# Reshaping a minibinder against a BMC domain protein

We begin with an 82-residue helical minibinder, lying across strands, loops and a helical edge of its target, a BMC domain-containing protein from Atopobiaceae.

The target: MSNSDADQGSVAVPSRDSADTQVAPAPPKGEGYDLSRGSMDDFGFVYEGKLHIRTEFVSGLQVTFAHILAHPNPWILEDLQLGPFPDPEKVALGLVNCMPVELLPVIVDLMAKSSNVDIQIADRFMGTIMLTGTFSAVRSAMQSSIAWLGTHISGISLPAEITTS

The starting design: DEELKELIEEYDKYLDEFEKLIEYYEERGEYEEVRRVSLSMRIIEILFSIVRYNDFSEKEVDELLDLIKRYLEFLKNLVEQQ

This is the structural model for those sequences.
């Protein structure tokens, strides 16, 4: 059975400065987020043109890896219930993992807006994203998203390259 | 290669316990936890298939196996909380 309804929710970061009452547990747990409403508002604020993630519980922000399978076997994709695919022979599979999970809605929003790709998996609990489309669409979505993160998020660690196999 | 086989065997060893964990959460109406467990299991199985059927560099295999280990440890920890 395919689980195509992405798991709900990053928990909004609780209150900021109630020293004696509302310290958020680490890591923040997701409530449902709504990509159509600019999910970034749930996780941080913009200052000097950069997004600052609103969490005290994560020591570093990172995309831990980014890989593209340029020509995965189409019947394997169907068996894994990734799809549907109008042209399975031209499908590439992108794999991205991020930490902390609060980055995930940001990355998914950037990918969905930047290219003709389908987000097949968006795991709000462990930060894994799997996306499909043509190779050029998948590469473009991943490249532009990583570039945007590097420009707009202070202190983020990014992979040196998007590897392809 | 041998490491992948060991991870698959370890996953298979725990599979009944993961499925019981899903049933436990379903009976309690804890549907967010049902989704956590079921999605993690699906992701591990996708990653197993991807690593098994495609050629990767050694570095890429190491990264994918590390991700599989993170998911497997997450699931095993949930089982142990029961």
């Amino acid at each position: 059975m395919s689980n195509s309804d992405a798991d709900q929710g990053s928990v909004a970061v609780p209150s900021r400065d109630s020293a004696d009452t509302q310290v958020a547990p680490a890591p923040p747990k997701g409530e449902g987020y709504d990509l159509s409403r600019g999910s970034m508002d749930d996780f941080g604020f913009v200052y000097e043109g950069k997004l600052h993630i609103r969490t005290e519980f994560v020591s570093g922000l990172q995309v831990t890896f980014a890989h593209i399978l340029a020509h995965p076997n189409p019947w394997i994709l169907e068996d894994l219930q990734l799809g549907p695919f109008p042209d399975p022979e031209k499908v590439a599979l992108g794999l991205v993992n991020c930490m902390p999970v609060e980055l995930l809605p940001v990355i998914v929003d950037l990918m969905a807006k930047s290219s003709n790709v389908d987000i097949q998996i968006a795991d709000r609990f462990m930060g894994t994203i799997m996306l499909t489309g043509t190779f050029s669409a998948v590469r473009s979505a991943m490249q532009s998203s990583i570039a945007w993160l590097g420009t707009h998020i202070s202190g983020i660690s990014l992979p040196a390259e998007i590897t392809t196999s | 290669d041998e490491e992948l086989k060991e991870l698959i065997e370890e996953y298979d060893k725990y599979l009944d316990e993961f499925e019981k964990l899903i049933e436990y959460y379903e009976e309690r109406g804890e549907y967010e936890e049902v989704r956590r467990v079921s999605l993690s299991m699906r992701i591990i199985e996708i990653l197993f298939s991807i690593v098994r059927y495609n050629d990767f560099s050694e570095k890429e295999v190491d990264e994918l196996l590390d991700l599989i280990k993170r998911y497997l440890e997450f699931l095993k920890n949930l089982v142990e909380q029961q």

The binder's second helix covers a hydrophobic patch that includes target Leu69, Leu80, Leu95 and Met130, while its third runs from target His67 and Phe65 to Met126. Every structure and binding effect here is computed, not measured. We compare each mutant with the reference, meaning the best design so far.

## N54E

Binder Asn54, in the loop between those helices, rests on target Leu69. Make this replacement, and binding is predicted to improve. Glu54 keeps that contact, reaches target Ile76 and hydrogen-bonds to target Asn73, so its extra length probably helps. This mutant becomes the reference.

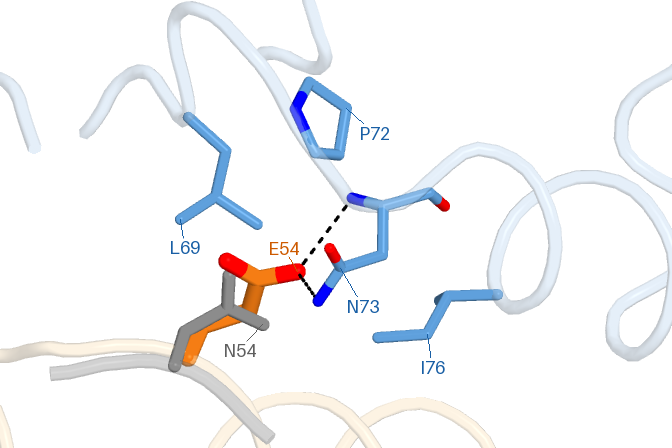
N54E beside target Leu69, Asn73 and Ile76, with the old side chain gray, the new one orange and target residues blue. In every panel, a dashed line is a polar contact in that particular model; a bond that most other predictions lack is treated as absent in the text.

## F74V

Binder Phe74, on the third helix, lies against target Met126. Relative to the reference, F74V probably binds about the same. Valine still reaches the methionine, suggesting that the ring is dispensable. We keep Phe74.

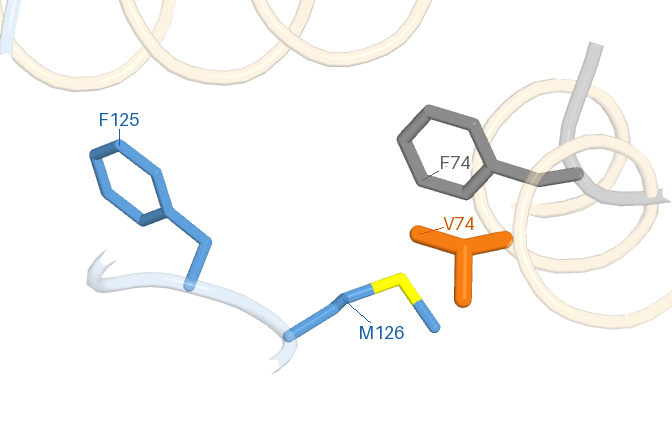
F74V near target Phe125 and Met126.

## E60L

Earlier on that helix, binder Glu60 touches target His67 and hydrogen-bonds to target Thr163. With E60L, we expect looser binding. Leucine retains His67 but cannot make that bond, and binder Asp55 loses its backbone bond to target Ser165. These polar losses may explain why we stay with glutamate.

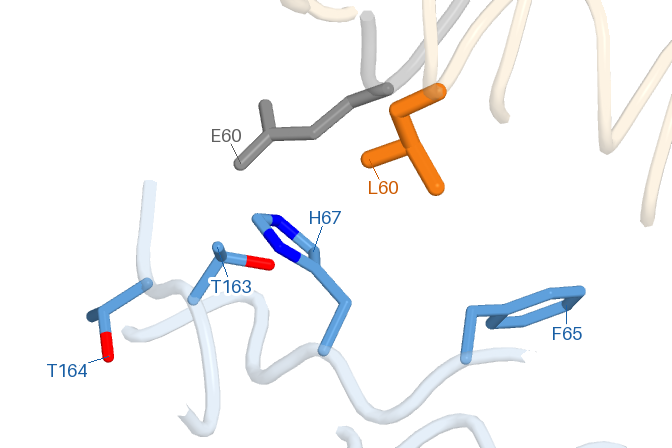
E60L near target His67 and Thr163.

## E32F, I46D and R70S

Binder Glu32 now has no steady partner, Ile46 sits on target Leu80 and Met130, and Arg70 bonds to target Asn97. Swap in all three, and the predicted binder is far weaker. Phe32 finds target Phe125, but Asp46 loses Met130 and Ser70 loses Asn97. A charge in the hydrophobic patch is a plausible cause, though nothing isolates it. The reference stands.

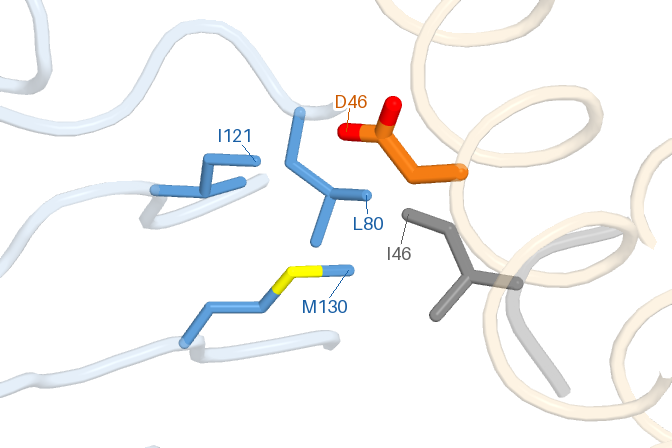
I46D near target Leu80, Ile121 and Met130.

## R36E, S49K and L64Y

Binder Arg36 leans on target Phe125, Ser49 grazes target Ile76 and Leu80, and Leu64 meets target Phe65. Together, the replacements make the modelled interaction stronger. Glu36 keeps Phe125, Lys49 lies against target Trp75 and forms a salt bridge with target Asp79, and Tyr64 adds target His67. Charge pairing and broader packing may both contribute, although binder Glu60 loses its bond to target Thr163. All three enter the reference.

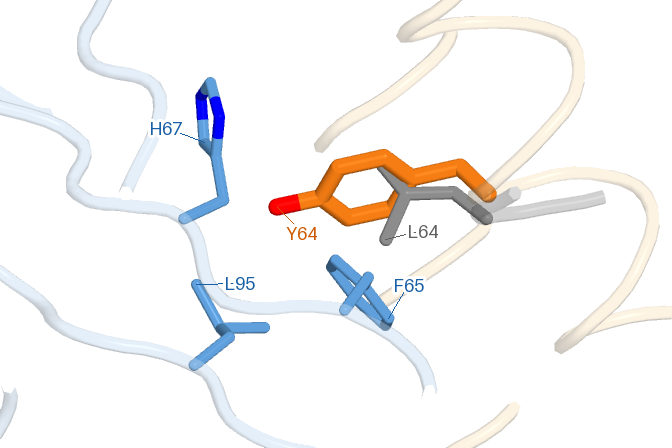
L64Y near target Phe65, His67 and Leu95.

## E60D

Binder Glu60 now only brushes target His67 and the chain's end, Thr163 to Ser165. If we shorten it, binding is probably about unchanged. Asp60 settles against His67, and there is apparently little left to lose here. We keep Glu60.

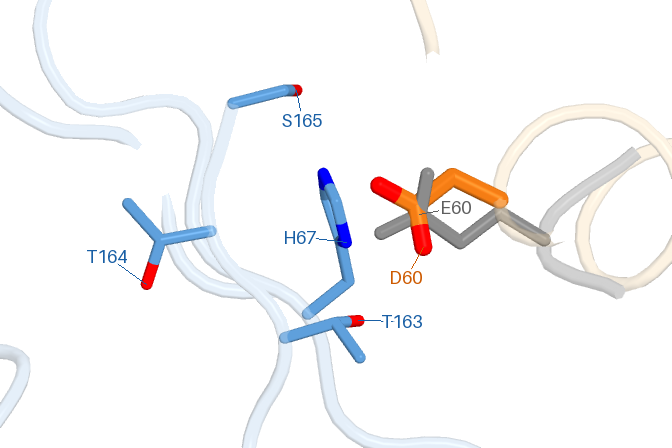
E60D near target His67, Thr163 and Ser165.

## I46F, I50L and E60R

Binder Ile46 covers target Leu80 and Met130, Ile50 covers target Leu69, Ile76 and Leu95, and Glu60 is scarcely engaged. Relative to the reference, this mutant probably binds far worse. Phe46 spreads onto Ile76 and Leu95, Leu50 retains only Leu69, and Arg60 bonds to target Thr163. The whole binder shifts, perhaps because the reshaped core no longer fits. We discard it.

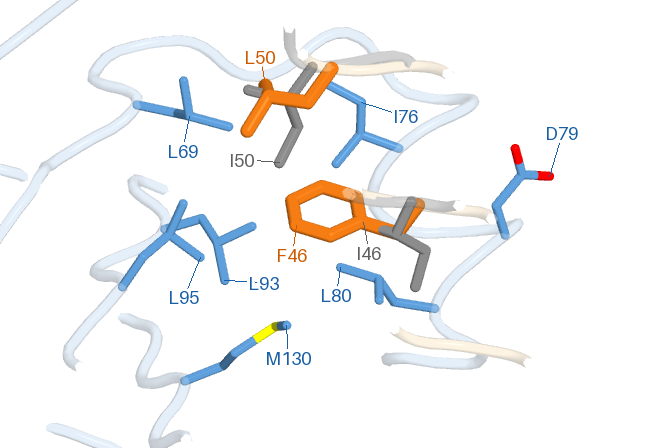
I46F and I50L among target Leu69, Ile76, Leu80, Leu95 and Met130.

## E32D

In this reference, binder Glu32 forms a salt bridge with target Arg124. With E32D, expected binding is much the same. Aspartate preserves the bridge, so either acid seems to serve. Glu32 stays.

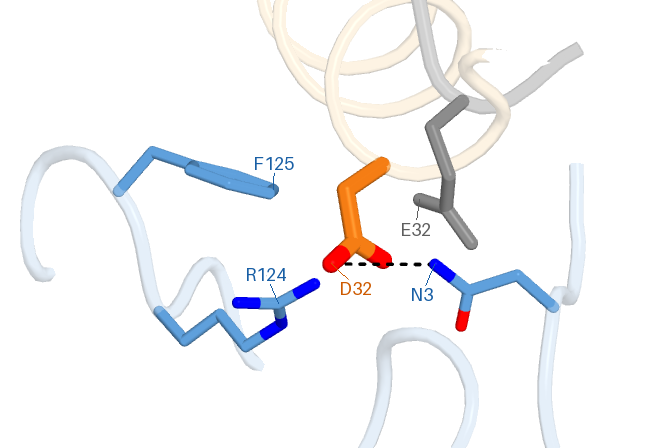
E32D near target Arg124 and Phe125.

## Y31W, I50V and E60M

Binder Tyr31 has no lasting target contact, Ile50 sits in the hydrophobic patch, and Glu60 skims its edge. Swap these in, and predicted binding roughly matches the reference. Trp31 stays unengaged, Val50 keeps target Leu69 and Ile76 but loses Leu95, and Met60 meets target His67 and Thr163. A slightly smaller core residue seems tolerable, unless methionine compensates. The reference holds.

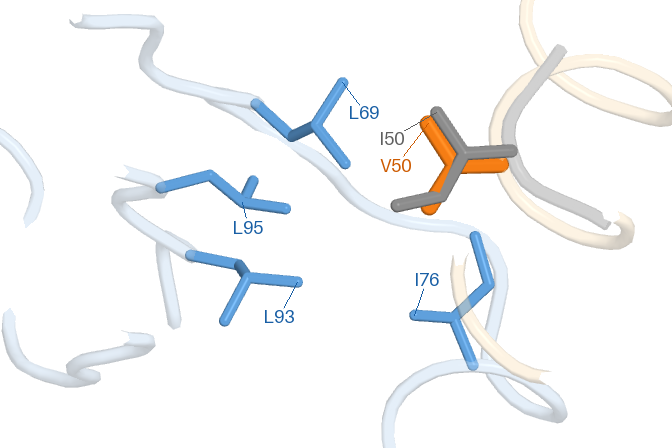
I50V among target Leu69, Ile76 and Leu95.

## I50W, Y64A and Y71D

Alongside Ile50 in the patch, binder Tyr64 rests on target Phe65 and His67, and Tyr71 hydrogen-bonds to target Asp123 and Thr128. These replacements make the computed interaction far weaker. No reliable pose emerges, so we cannot read new contacts. Crowding at 50, a gap at 64 and an acid facing Asp123 are all possible causes. We keep none.

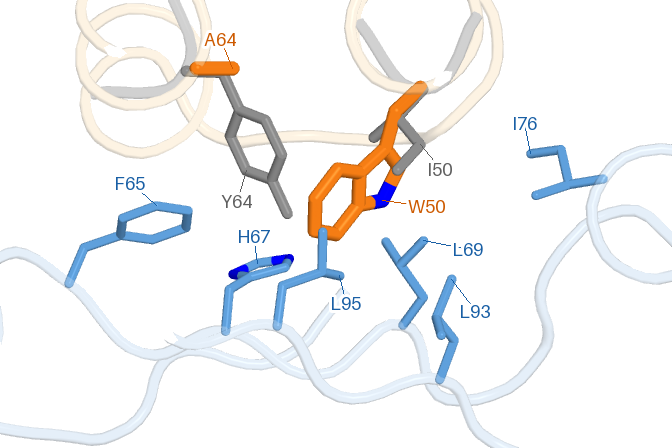
I50W and Y64A laid onto the reference pose, near target Phe65, His67, Leu69 and Leu95.

## L39N, R42W and I43S

On the second helix, binder Leu39 touches target Asp123 and Phe125, Arg42 bonds to the backbone of target Leu80, and Ile43 covers target Ile121, Asp123 and Met130. If we replace all three, predicted binding suffers greatly. The binder cannot be placed with confidence. Trading hydrophobic side chains for small polar ones may be responsible, as may tryptophan's bulk. The reference stays.

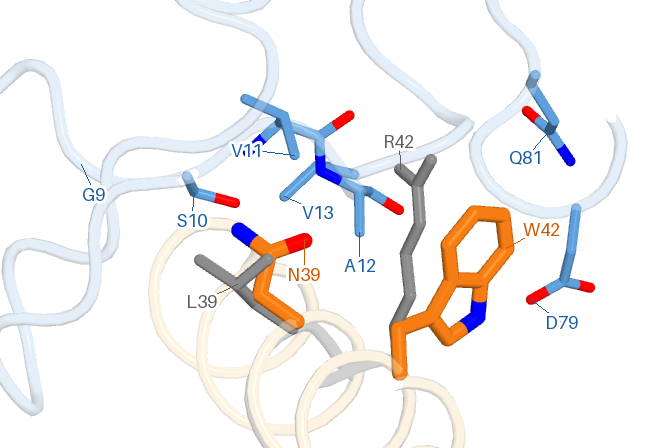
R42W and L39N laid onto the reference pose, near target Val13, Asp79 and Gln81.

## E63G

Binder Glu63 lies against target Phe65. Relative to the reference, E63G probably binds about equally well. Glycine hardly reaches the ring, suggesting that this contact contributes little. We retain Glu63.

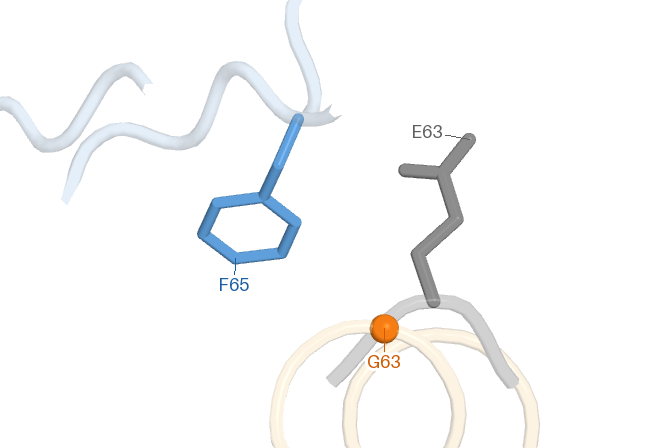
E63G beside target Phe65.

## E32D, R42F and F74Y

Binder Glu32 pairs with target Arg124, Arg42 bonds to target Leu80's backbone, and Phe74 meets target Met126. For this trio, we expect looser binding. Asp32 and Tyr74 keep their partners, while Phe42 trades the bond for packing on target Asp79, Leu80 and Ile121. Since E32D alone is neutral, R42F is a reasonable suspect, though F74Y is not excluded. We drop this mutant.

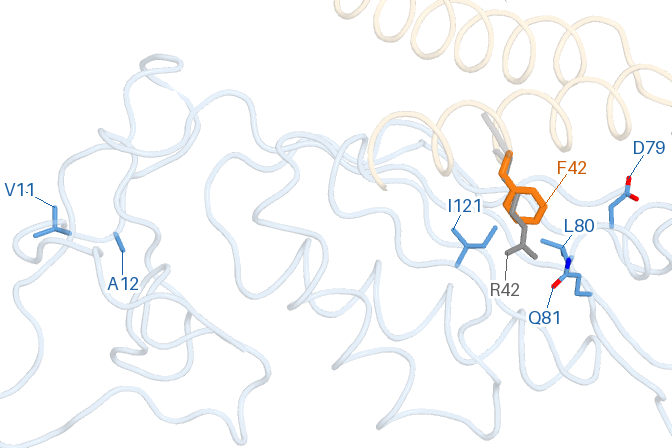
R42F near target Asp79, Leu80 and Ile121.

## E32S, I43L and L67M

Besides Glu32's salt bridge, we are changing binder Ile43, on target Ile121, Asp123 and Met130, and binder Leu67, on target Asn97. Swap these in, and the modelled binder ends up weaker. Ser32 only hydrogen-bonds to target Arg124, Leu43 exchanges Asp123 for target Thr128, and Met67 adds target Phe65. The lost charge pair or altered core shape could be the cost. The reference remains.

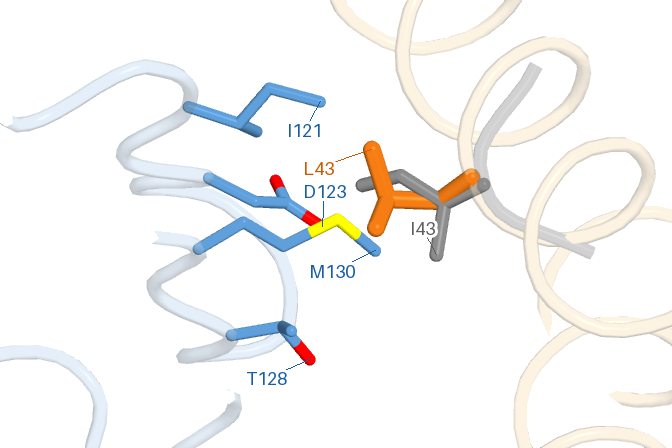
I43L among target Ile121, Asp123, Thr128 and Met130.

## R70H

Binder Arg70 hydrogen-bonds to target Asn97. R70H makes the predicted interaction neither clearly stronger nor weaker. Histidine lies against target Met99 and Met126 instead, so packing can apparently stand in for the bond. We keep Arg70.

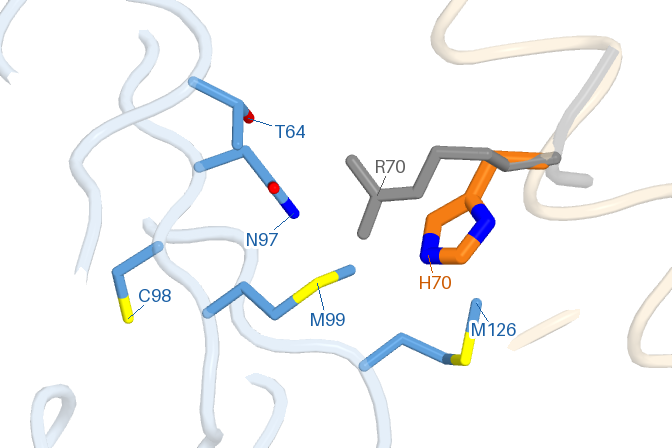
R70H near target Asn97, Met99 and Met126.

## S38V, F56E and R70A

Binder Ser38 has no steady partner, loop residue Phe56 rests on target His67, Leu69 and Ser165, and Arg70 bonds to target Asn97. If all three change, binding is probably compromised. Val38 stays unengaged, Glu56 bonds to His67 and Ser165 but leaves Leu69, Ala70 merely grazes target Met126, and the binder shifts. The new bonds may not repay the lost packing. We keep the reference.

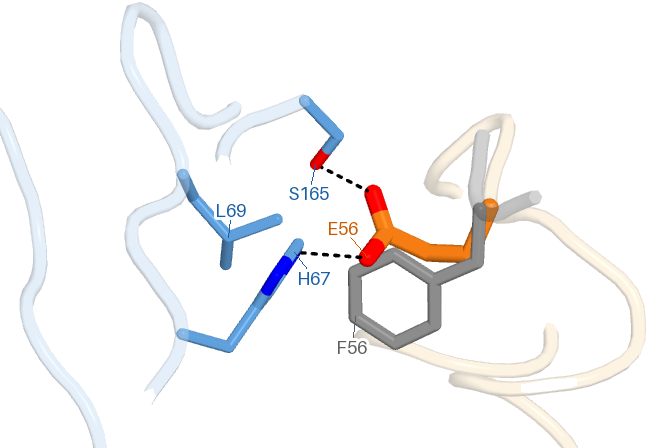
F56E near target His67, Leu69 and Ser165.

## L39R, R42E and L47A

Binder Leu39 meets target Asp123 and Phe125, Arg42 bonds to target Leu80's backbone, and Leu47 brushes target Leu95. Relative to the reference, this mutant probably binds far worse. Arg39 touches Asp123 and target Ile121 but leaves Phe125, Glu42 cannot donate the hydrogen bond, and Ala47 loses contact. Those losses may add up, and we adopt nothing.

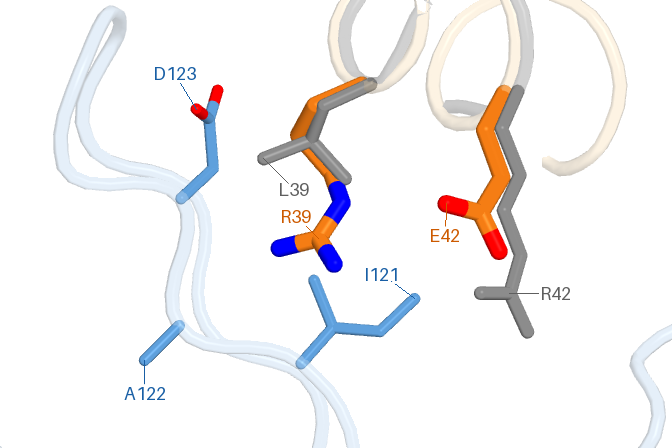
L39R and R42E near target Ile121 and Asp123, with the old binder laid onto the new pose.

## What this target wants

The best design carries N54E, R36E, S49K and L64Y. It is predicted to bind far better than the start, with a confidently modelled interface.

Its sequence: DEELKELIEEYDKYLDEFEKLIEYYEERGEYEEVREVSLSMRIIEILFKIVRYEDFSEKEVDEYLDLIKRYLEFLKNLVEQQ

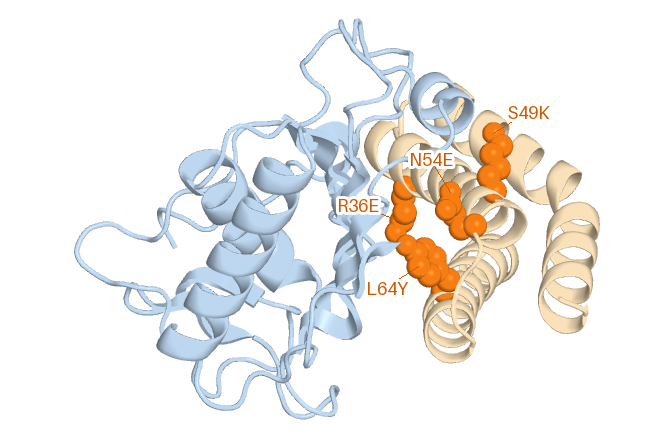
The final complex, with the target pale blue, the binder pale orange and side chains that differ from the start as orange spheres.

The predictions favor a hydrophobic core of binder Leu39, Ile43, Ile46 and Ile50, flanked by aromatic Phe56, Tyr64 and Tyr71. Around it, they favor Glu54 in the loop, an acid at 32 facing target Arg124, Arg42 bonding to target Leu80's backbone, and Lys49, introduced along with Glu36 and Tyr64, facing target Asp79. Binder positions 63, 70 and 74 tolerate the single replacements tried, as does 60 when it has no hydrogen bond to lose.

The predictions disfavor mutants that put charged, small polar or bulky aromatic residues into the core, remove the flanking rings or replace Arg42. Those warnings all come from combined replacements, so they apply more firmly to regions than to any one residue.